Scientist: The surface this antibody Fv covers is a mostly helical patch of mixed nonpolar and charged side chains, on the REM-1 domain of a protein kinase C-like protein from Cochliobolus heterostrophus.

The target sequence is: KYDTPHLGPRIQLMLTQLEFKLSVEKQYKDGIEKMVRLYQMEGDRKSKQDAEAKRIESNQKIQLLKHSLKRYEDLHVD

The starting Fv is: VH: QVELVQSGAEVKKPGESLKISCKGSGYNFIYFLIGWVRQAPGKGLEWMGIILPGDSLIRYSPSFQGQVTISADKSISTAYLQWSSLKASDTAMYYCATDLQSSNGKDYWGQGTLVTVSS VL: DIALTQPASVSGSPGQSITISCTGTSSDIGDDDYVSWYQQHPGKAPKLMIYDVSKRPSGVSNRFSGSKSGNTASLTISGLQAEDEADYYCSSIDGSHSVYVFGGGTKLTVL

Predicted structure:
Amino acid sequence: KYDTPHLGPRIQLMLTQLEFKLSVEKQYKDGIEKMVRLYQMEGDRKSKQDAEAKRIESNQKIQLLKHSLKRYEDLHVD
Amino acid sequence: QVELVQSGAEVKKPGESLKISCKGSGYNFIYFLIGWVRQAPGKGLEWMGIILPGDSLIRYSPSFQGQVTISADKSISTAYLQWSSLKASDTAMYYCATDLQSSNGKDYWGQGTLVTVSS
Amino acid sequence: DIALTQPASVSGSPGQSITISCTGTSSDIGDDDYVSWYQQHPGKAPKLMIYDVSKRPSGVSNRFSGSKSGNTASLTISGLQAEDEADYYCSSIDGSHSVYVFGGGTKLTVL
């Protein structure tokens, strides 16, 4: 990795940014899950399918953000 | 900080159209649900519908399906509630909120828009 | 057509505890853990006081607590204060009817 006097602050900035992005994505997932719950009637099938696809996408993004966060946490020297 | 600012009070006649707005700031507008709630004078709260603006996913309360239109303009972080032909029974306070049934302890409400419909 | 039933009014004296009930069905209260409570002062927007049956948002006094038994949710306010005088609404998501539902509201009067 980088062995410079500024590396620690850069890692900390990335941790902060990743934590924020993860928080926002979790809130989005919460909203999309509510939409899925609200699309349970027979006439809602297409909307439910669309919402389900977005829920799956959001779950995948959350997992990638968690993985990235863990990797940057392992780089933290303080 | 997170803020929802609604358009000003409206005085209308039956049969007129109306579009009221709810502008969000201090957060990423497209990722959060916006719900609309009606409160007739002296009455309780009624759910009208919700929108997830980034995906244009909309769910109306059955009582309001076909009676109003919910929409959003992502470029100006604004949600809308619209009537094509107002009735006297539409007289009420209308609120927008970011997450009507919060599951993470975060919801924000606009200040309300009073709509008065009288002949 | 599903409505959550609340008493129209409840009263108490400063320092006392009071409980506001919210009765529904298995499809909204009984089987669901998404019960919320809102406080509304005259002329103001509602404020979330309790979510997920019993959780308090940051900044809400621990004098407010929520619980559920069967098809009835309860909001308890301990150490009643004058500023608690307001209307209180319960709400839930009714999974069977794919709707949000609100209770009819309860006016709390302090002394």
């Amino acid at each position: 990795k980088y062995d410079t006097p500024h590396l620690g602050p850069r890692i900390q900035l990335m941790l902060t940014q990743l934590e924020f992005k993860l928080s926002v994505e979790k809130q989005y997932k919460d909203g999309i899950e509510k939409m899925v719950r609200l699309y349970q009637m027979e006439g809602d099938r297409k909307s439910k399918q669309d919402a389900e696809a977005k829920r799956i996408e959001s779950n995948q993004k959350i997992q990638l953000l968690k993985h990235s966060l863990k990797r940057y946490e392992d780089l933290h020297v303080d | 900080q997170v803020e929802l600012v609604q358009s000003g009070a409206e005085v209308k006649k039956p049969g007129e159209s109306l579009k009221i707005s709810c502008k969000g700031s201090g957060y990423n507008f497209i990722y959060f649900l916006i719900g609309w709630v009606r409160q007739a004078p002296g009455k309780g709260l009624e759910w009208m519908g919700i929108i997830l603006p980034g995906d244009s996913l909309i769910r109306y309360s059955p009582s309001f399906q076909g009676q109003v239109t919910i929409s959003a303009d992502k470029s100006i972080s604004t949600a809308y509630l619209q009537w094509s032909s107002l009735k006297a029974s539409d007289t009420a306070m209308y609120y927008c909120a970011t997450d009507l049934q919060s599951s993470n302890g975060k919801d924000y409400w606009g200040q309300g828009t009073l709509v008065t419909v009288s002949s | 057509d599903i409505a959550l039933t609340q008493p129209a009014s409840v009263s108490g004296s400063p320092g006392q505890s009071i409980t506001i009930s919210c009765t529904g069905t298995s499809s909204d209260i009984g089987d669901d853990d998404y019960v919320s409570w809102y406080q509304q002062h005259p002329g103001k927007a509602p404020k979330l006081m309790i979510y997920d049956v019993s959780k308090r948002p940051s900044g809400v006094s621990n004098r407010f607590s929520g619980s559920k038994s069967g098809n009835t949710a309860s909001l308890t306010i301990s150490g009643l204060q004058a500023e608690d005088e307001a209307d209180y609404y319960c709400s839930s998501i009714d999974g069977s009817h794919s709707v949000y539902v609100f209770g009819g509201g309860t006016k709390l009067t302090v002394l």

How should I read the results?

Colleague: Every structure and outcome here is a computed prediction, with nothing measured experimentally. Numbering runs sequentially along each chain. Each mutant is compared with the working design, the best so far.

Scientist: What happens on changing light-chain isoleucine 93 to phenylalanine?

Colleague: The isoleucine rests against target Arg37 and Leu38. Predicted binding is stronger, and this becomes the working design. Phenylalanine touches the same residues, so its larger ring may simply fill the space better.

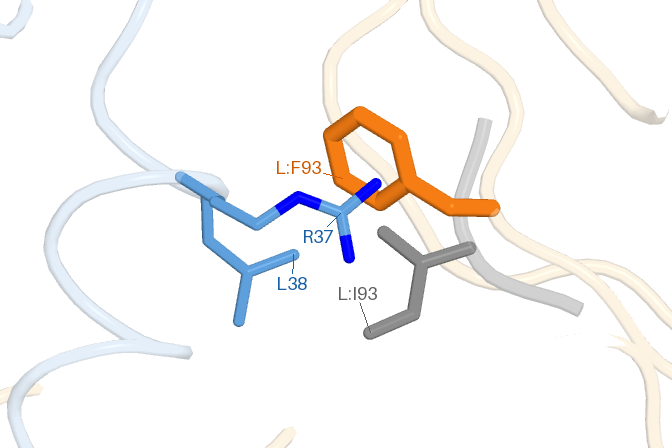
Light-chain isoleucine 93 to phenylalanine, with the old side chain gray, the new one orange, and target Arg37 and Leu38 blue. Each close-up shows one of several predicted models, with close polar atoms joined by dashes; the discussion ignores those that don't recur across predictions.

Scientist: And taking that light-chain phenylalanine 93 to methionine?

Colleague: The ring lies on target Arg37 and Leu38. The substitution is probably disfavored by the calculation, so phenylalanine stays. Methionine reaches both residues, but a flexible chain may support them less well.

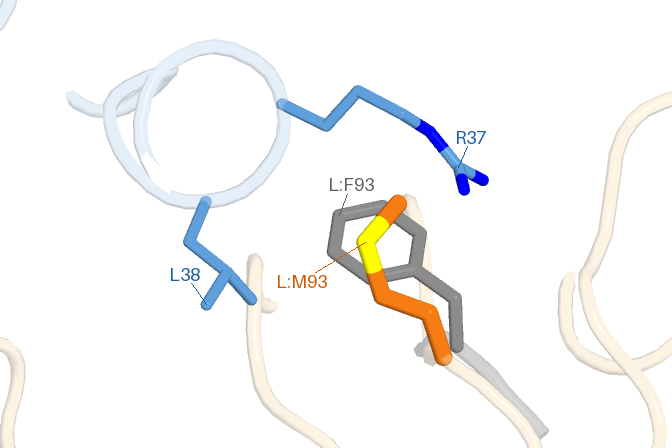
Light-chain phenylalanine 93 to methionine, beside target Arg37 and Leu38.

Scientist: What about heavy-chain phenylalanine 32 to tyrosine together with light-chain tyrosine 34 to glutamate?

Colleague: The originals touch target Gln27 and Arg37, respectively. The pair is computed to be slightly favorable, and both are carried forward. The new tyrosine adds a hydrogen bond to Gln27, and the glutamate forms a salt bridge with Arg37. Either could account for the gain.

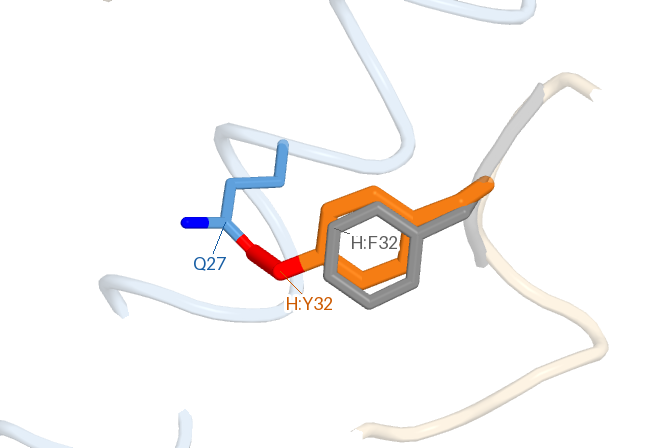
Heavy-chain phenylalanine 32 to tyrosine, beside target Gln27.

Scientist: How does light-chain phenylalanine 93 to tyrosine fare?

Colleague: Phenylalanine covers target Arg37 and Leu38. Predicted binding is about the same, so it stays. Tyrosine hydrogen-bonds to the Arg37 backbone but gives up Leu38, perhaps an even trade.

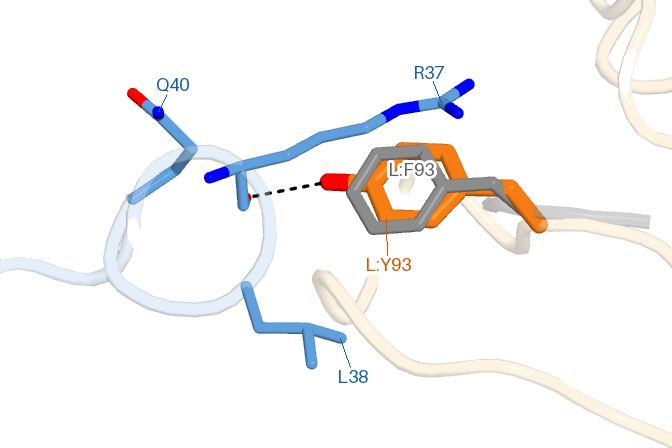
Light-chain phenylalanine 93 to tyrosine, with target Arg37, Leu38 and Gln40.

Scientist: And heavy-chain arginine 59 to tryptophan?

Colleague: The arginine lies against target Leu38 and Tyr39, hydrogen-bonds to the Leu38 backbone and pairs with target Asp44. This mutant is strongly disfavored by the calculation and is dropped. It cannot be placed reliably on the target, plausibly because a bulky, neutral ring cannot reproduce arginine's polar contacts.

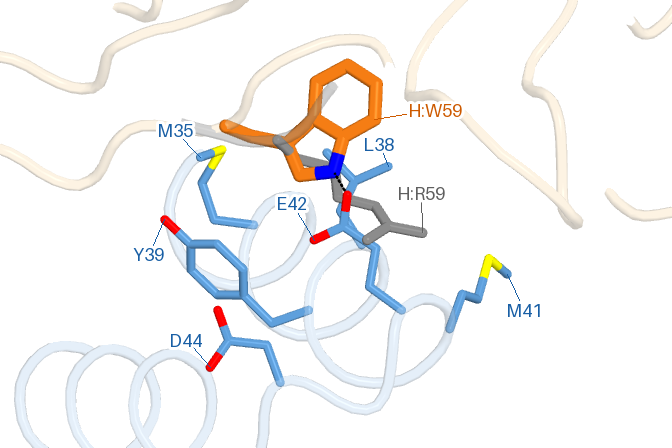
Heavy-chain arginine 59 to tryptophan, near target Leu38, Tyr39 and Asp44.

Scientist: What comes of heavy-chain leucine 33 to glutamine plus heavy-chain serine 102 to aspartate?

Colleague: The leucine sits on target Gly31, Lys34 and Met35, while the serine has no lasting contact. Predicted binding is far weaker, and neither substitution is kept. No dependable binding arrangement emerges, and this mutant alone cannot separate their effects.

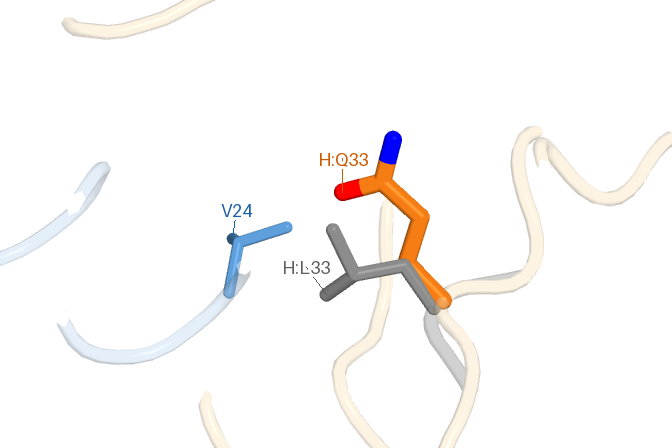
Heavy-chain leucine 33 to glutamine, with target Val24 and the old binder superimposed on the new pose.

Scientist: What about heavy-chain isoleucine 58 to phenylalanine?

Colleague: This position bonds to target Tyr39 through its backbone. The calculation is essentially indifferent, so isoleucine remains. Phenylalanine preserves that hydrogen bond, which presumably depends little on the side chain.

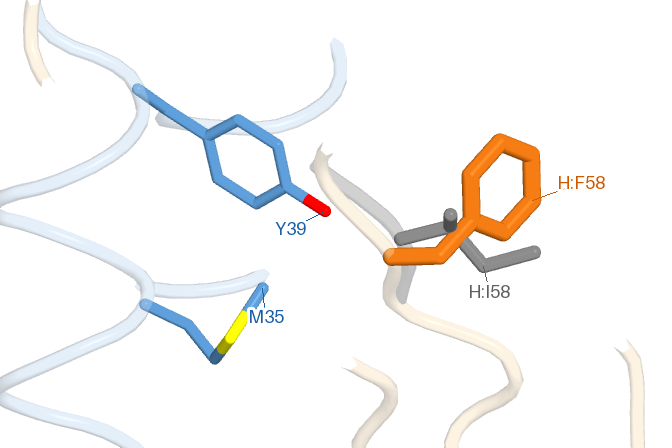
Heavy-chain isoleucine 58 to phenylalanine, near target Met35 and Tyr39.

Scientist: And heavy-chain leucine 33 to glutamine by itself?

Colleague: Again, the leucine covers target Gly31, Lys34 and Met35. Replacing it is computed to be highly unfavorable, so it stays. Glutamine retains Gly31 and Lys34 but loses Met35, suggesting that a polar amide suits this nonpolar spot poorly. That could be enough to explain the earlier double substitution.

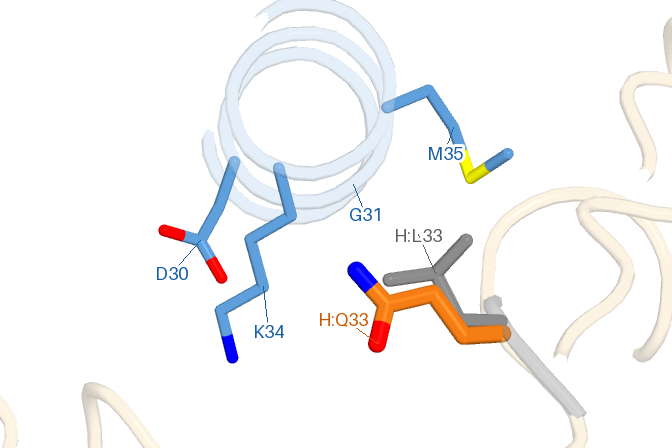
Heavy-chain leucine 33 to glutamine, with target Asp30, Gly31, Lys34 and Met35.

Scientist: How about light-chain aspartate 32 to tyrosine with light-chain phenylalanine 93 to isoleucine?

Colleague: The aspartate forms a salt bridge with target Arg37, and the ring contacts both Arg37 and Leu38. Predicted binding is much weaker, and the working design stands. The mutant's placement is too uncertain to read contacts from. It undoes an earlier gain and removes a charge partner for Arg37, so both substitutions may contribute.

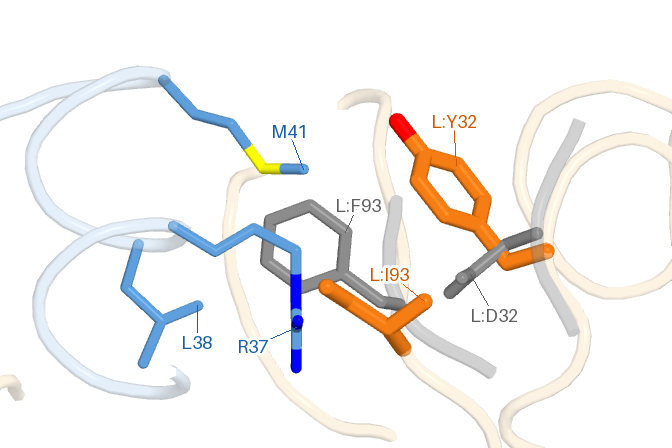
Light-chain aspartate 32 to tyrosine and phenylalanine 93 to isoleucine, with target Arg37, Leu38 and Met41.

Scientist: What does heavy-chain asparagine 28 to tryptophan do?

Colleague: The asparagine only grazes target Val24. The substitution is computed to be roughly neutral and is not adopted. Tryptophan settles against target Phe20 and Val24, and the contacts do not explain why this brings no gain.

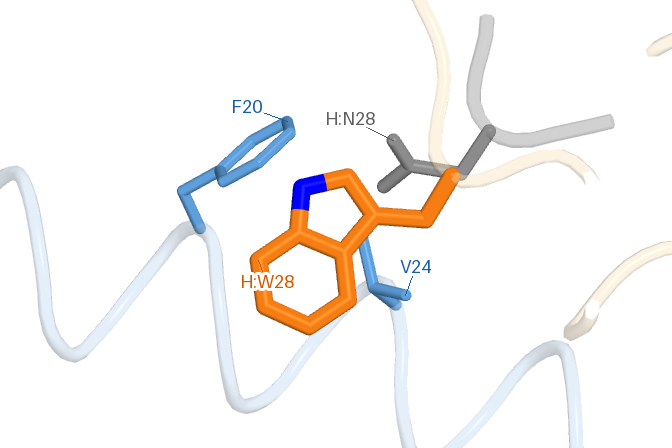
Heavy-chain asparagine 28 to tryptophan, beside target Phe20 and Val24.

Scientist: And heavy-chain asparagine 104 to tyrosine?

Colleague: This asparagine has no consistent partner on the target. Predicted binding hardly moves, so it stays. Tyrosine touches target Gln27 and hydrogen-bonds to target Asp30, but heavy-chain Asp99 loses its salt bridge to target Lys34, possibly offsetting that.

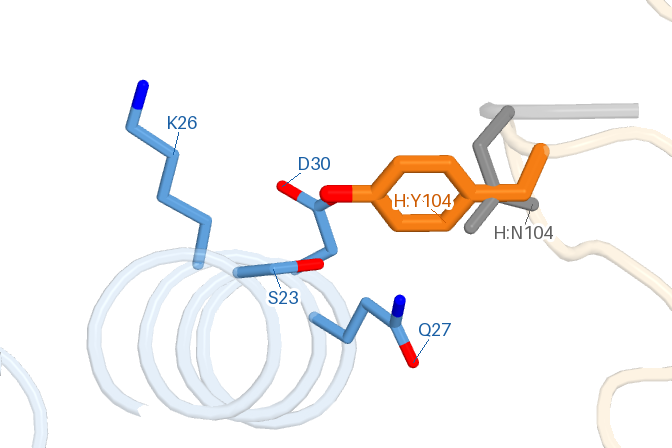
Heavy-chain asparagine 104 to tyrosine, with target Ser23, Lys26, Gln27 and Asp30.

Scientist: What about heavy-chain aspartate 55 to alanine?

Colleague: The aspartate leans on target Tyr28 and Lys54, with a hydrogen bond to the first and a salt bridge to the second. Alanine is favored by the calculation and joins the working design. It still touches both, and now its backbone and that of heavy-chain Gly54 hydrogen-bond to Tyr28. Heavy-chain Leu52 also reaches target Gly31. The smaller side chain may let the loop sit closer, outweighing the lost salt bridge.

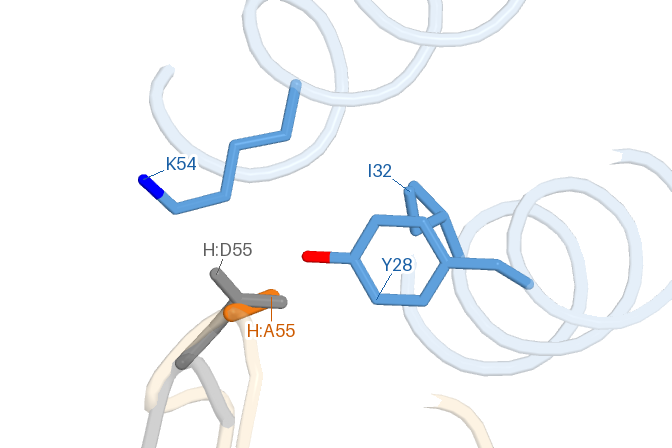
Heavy-chain aspartate 55 to alanine, with target Tyr28, Ile32 and Lys54.

Scientist: How does light-chain tyrosine 100 to aspartate turn out?

Colleague: The tyrosine presses against target Leu38. The calculation heavily disfavors this mutant, which is set aside. Aspartate merely brushes target Lys34, and heavy-chain Arg59 loses its hydrogen bond to the Leu38 backbone. A short, charged group is probably poor cover for that leucine.

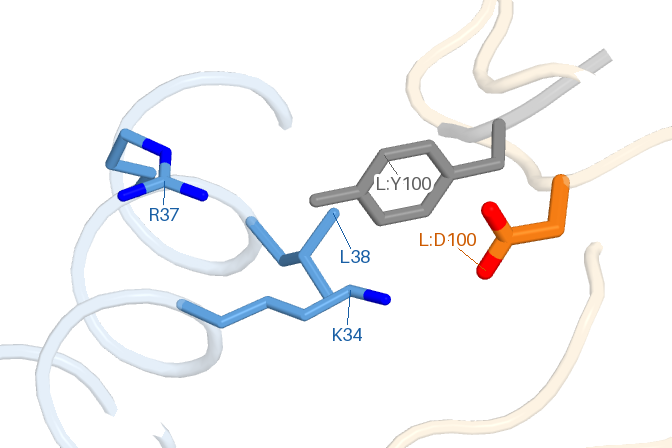
Light-chain tyrosine 100 to aspartate, with target Lys34, Arg37 and Leu38.

Scientist: And heavy-chain glutamine 101 to leucine?

Colleague: The glutamine's backbone hydrogen-bonds to target Lys34. Predicted binding is essentially unchanged, and glutamine is retained. Leucine scarcely reaches Lys34 and the heavy-chain Asp99 salt bridge goes, but heavy-chain Ser103 gains a hydrogen bond to that lysine, which may compensate.

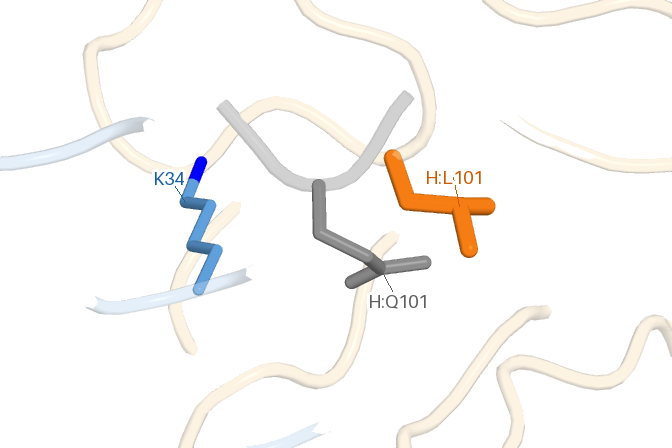
Heavy-chain glutamine 101 to leucine, beside target Lys34.

Scientist: What about heavy-chain glycine 54 to isoleucine?

Colleague: The glycine makes a backbone hydrogen bond to target Tyr28. The calculation shows no clear preference, so glycine stays. Isoleucine lies against Tyr28, while the backbone bonds from heavy-chain positions 54 and 55 disappear. One way of holding the ring seems to replace another.

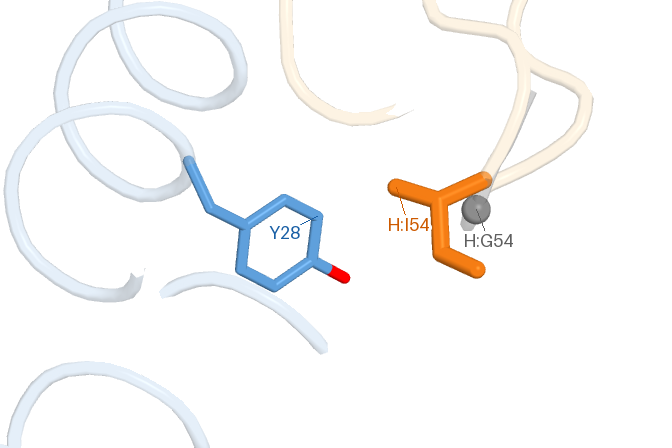
Heavy-chain glycine 54 to isoleucine, beside target Tyr28.

Scientist: Which design comes out best overall?

Colleague: The one carrying heavy-chain Tyr32 and Ala55 with light-chain Glu34 and Phe93. Its predicted binding is far stronger than the starting design's, with moderate confidence in the modelled interface.

Its sequence is: VH: QVELVQSGAEVKKPGESLKISCKGSGYNFIYYLIGWVRQAPGKGLEWMGIILPGASLIRYSPSFQGQVTISADKSISTAYLQWSSLKASDTAMYYCATDLQSSNGKDYWGQGTLVTVSS VL: DIALTQPASVSGSPGQSITISCTGTSSDIGDDDEVSWYQQHPGKAPKLMIYDVSKRPSGVSNRFSGSKSGNTASLTISGLQAEDEADYYCSSFDGSHSVYVFGGGTKLTVL

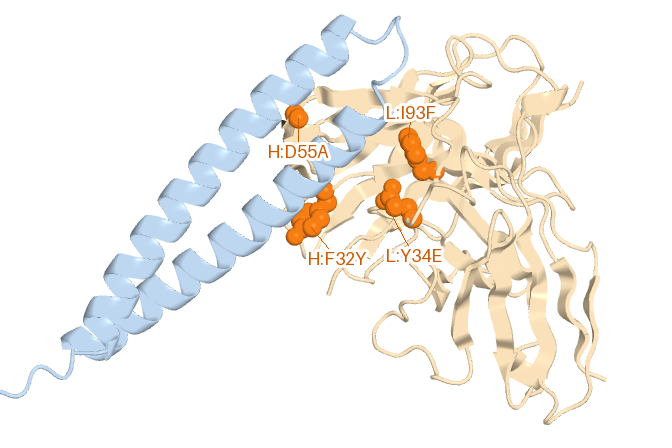
The whole final complex, with the target pale blue, the binder pale orange, and side chains that differ from the start as orange spheres.

Scientist: So what does this target want from a binder?

Colleague: The predictions favor nonpolar cover for target Met35 and Leu38, with leucine at heavy-chain 33 and aromatic rings at light-chain 93 and 100. Around that core they favor heavy-chain Arg59, which reaches target Asp44 and the Leu38 backbone, and a small alanine over aspartate at heavy-chain 55, beside target Tyr28. Acidic residues at light-chain 32 and 34 appear to suit target Arg37, as heavy-chain Tyr32 may suit target Gln27, though none of these is tested alone.

The calculations argue against putting polar or charged groups at heavy-chain 33 or light-chain 100, or tryptophan at heavy-chain 59. Extra bulk at heavy-chain 28, 54, 58 or 104 is tolerated but brings no predicted gain.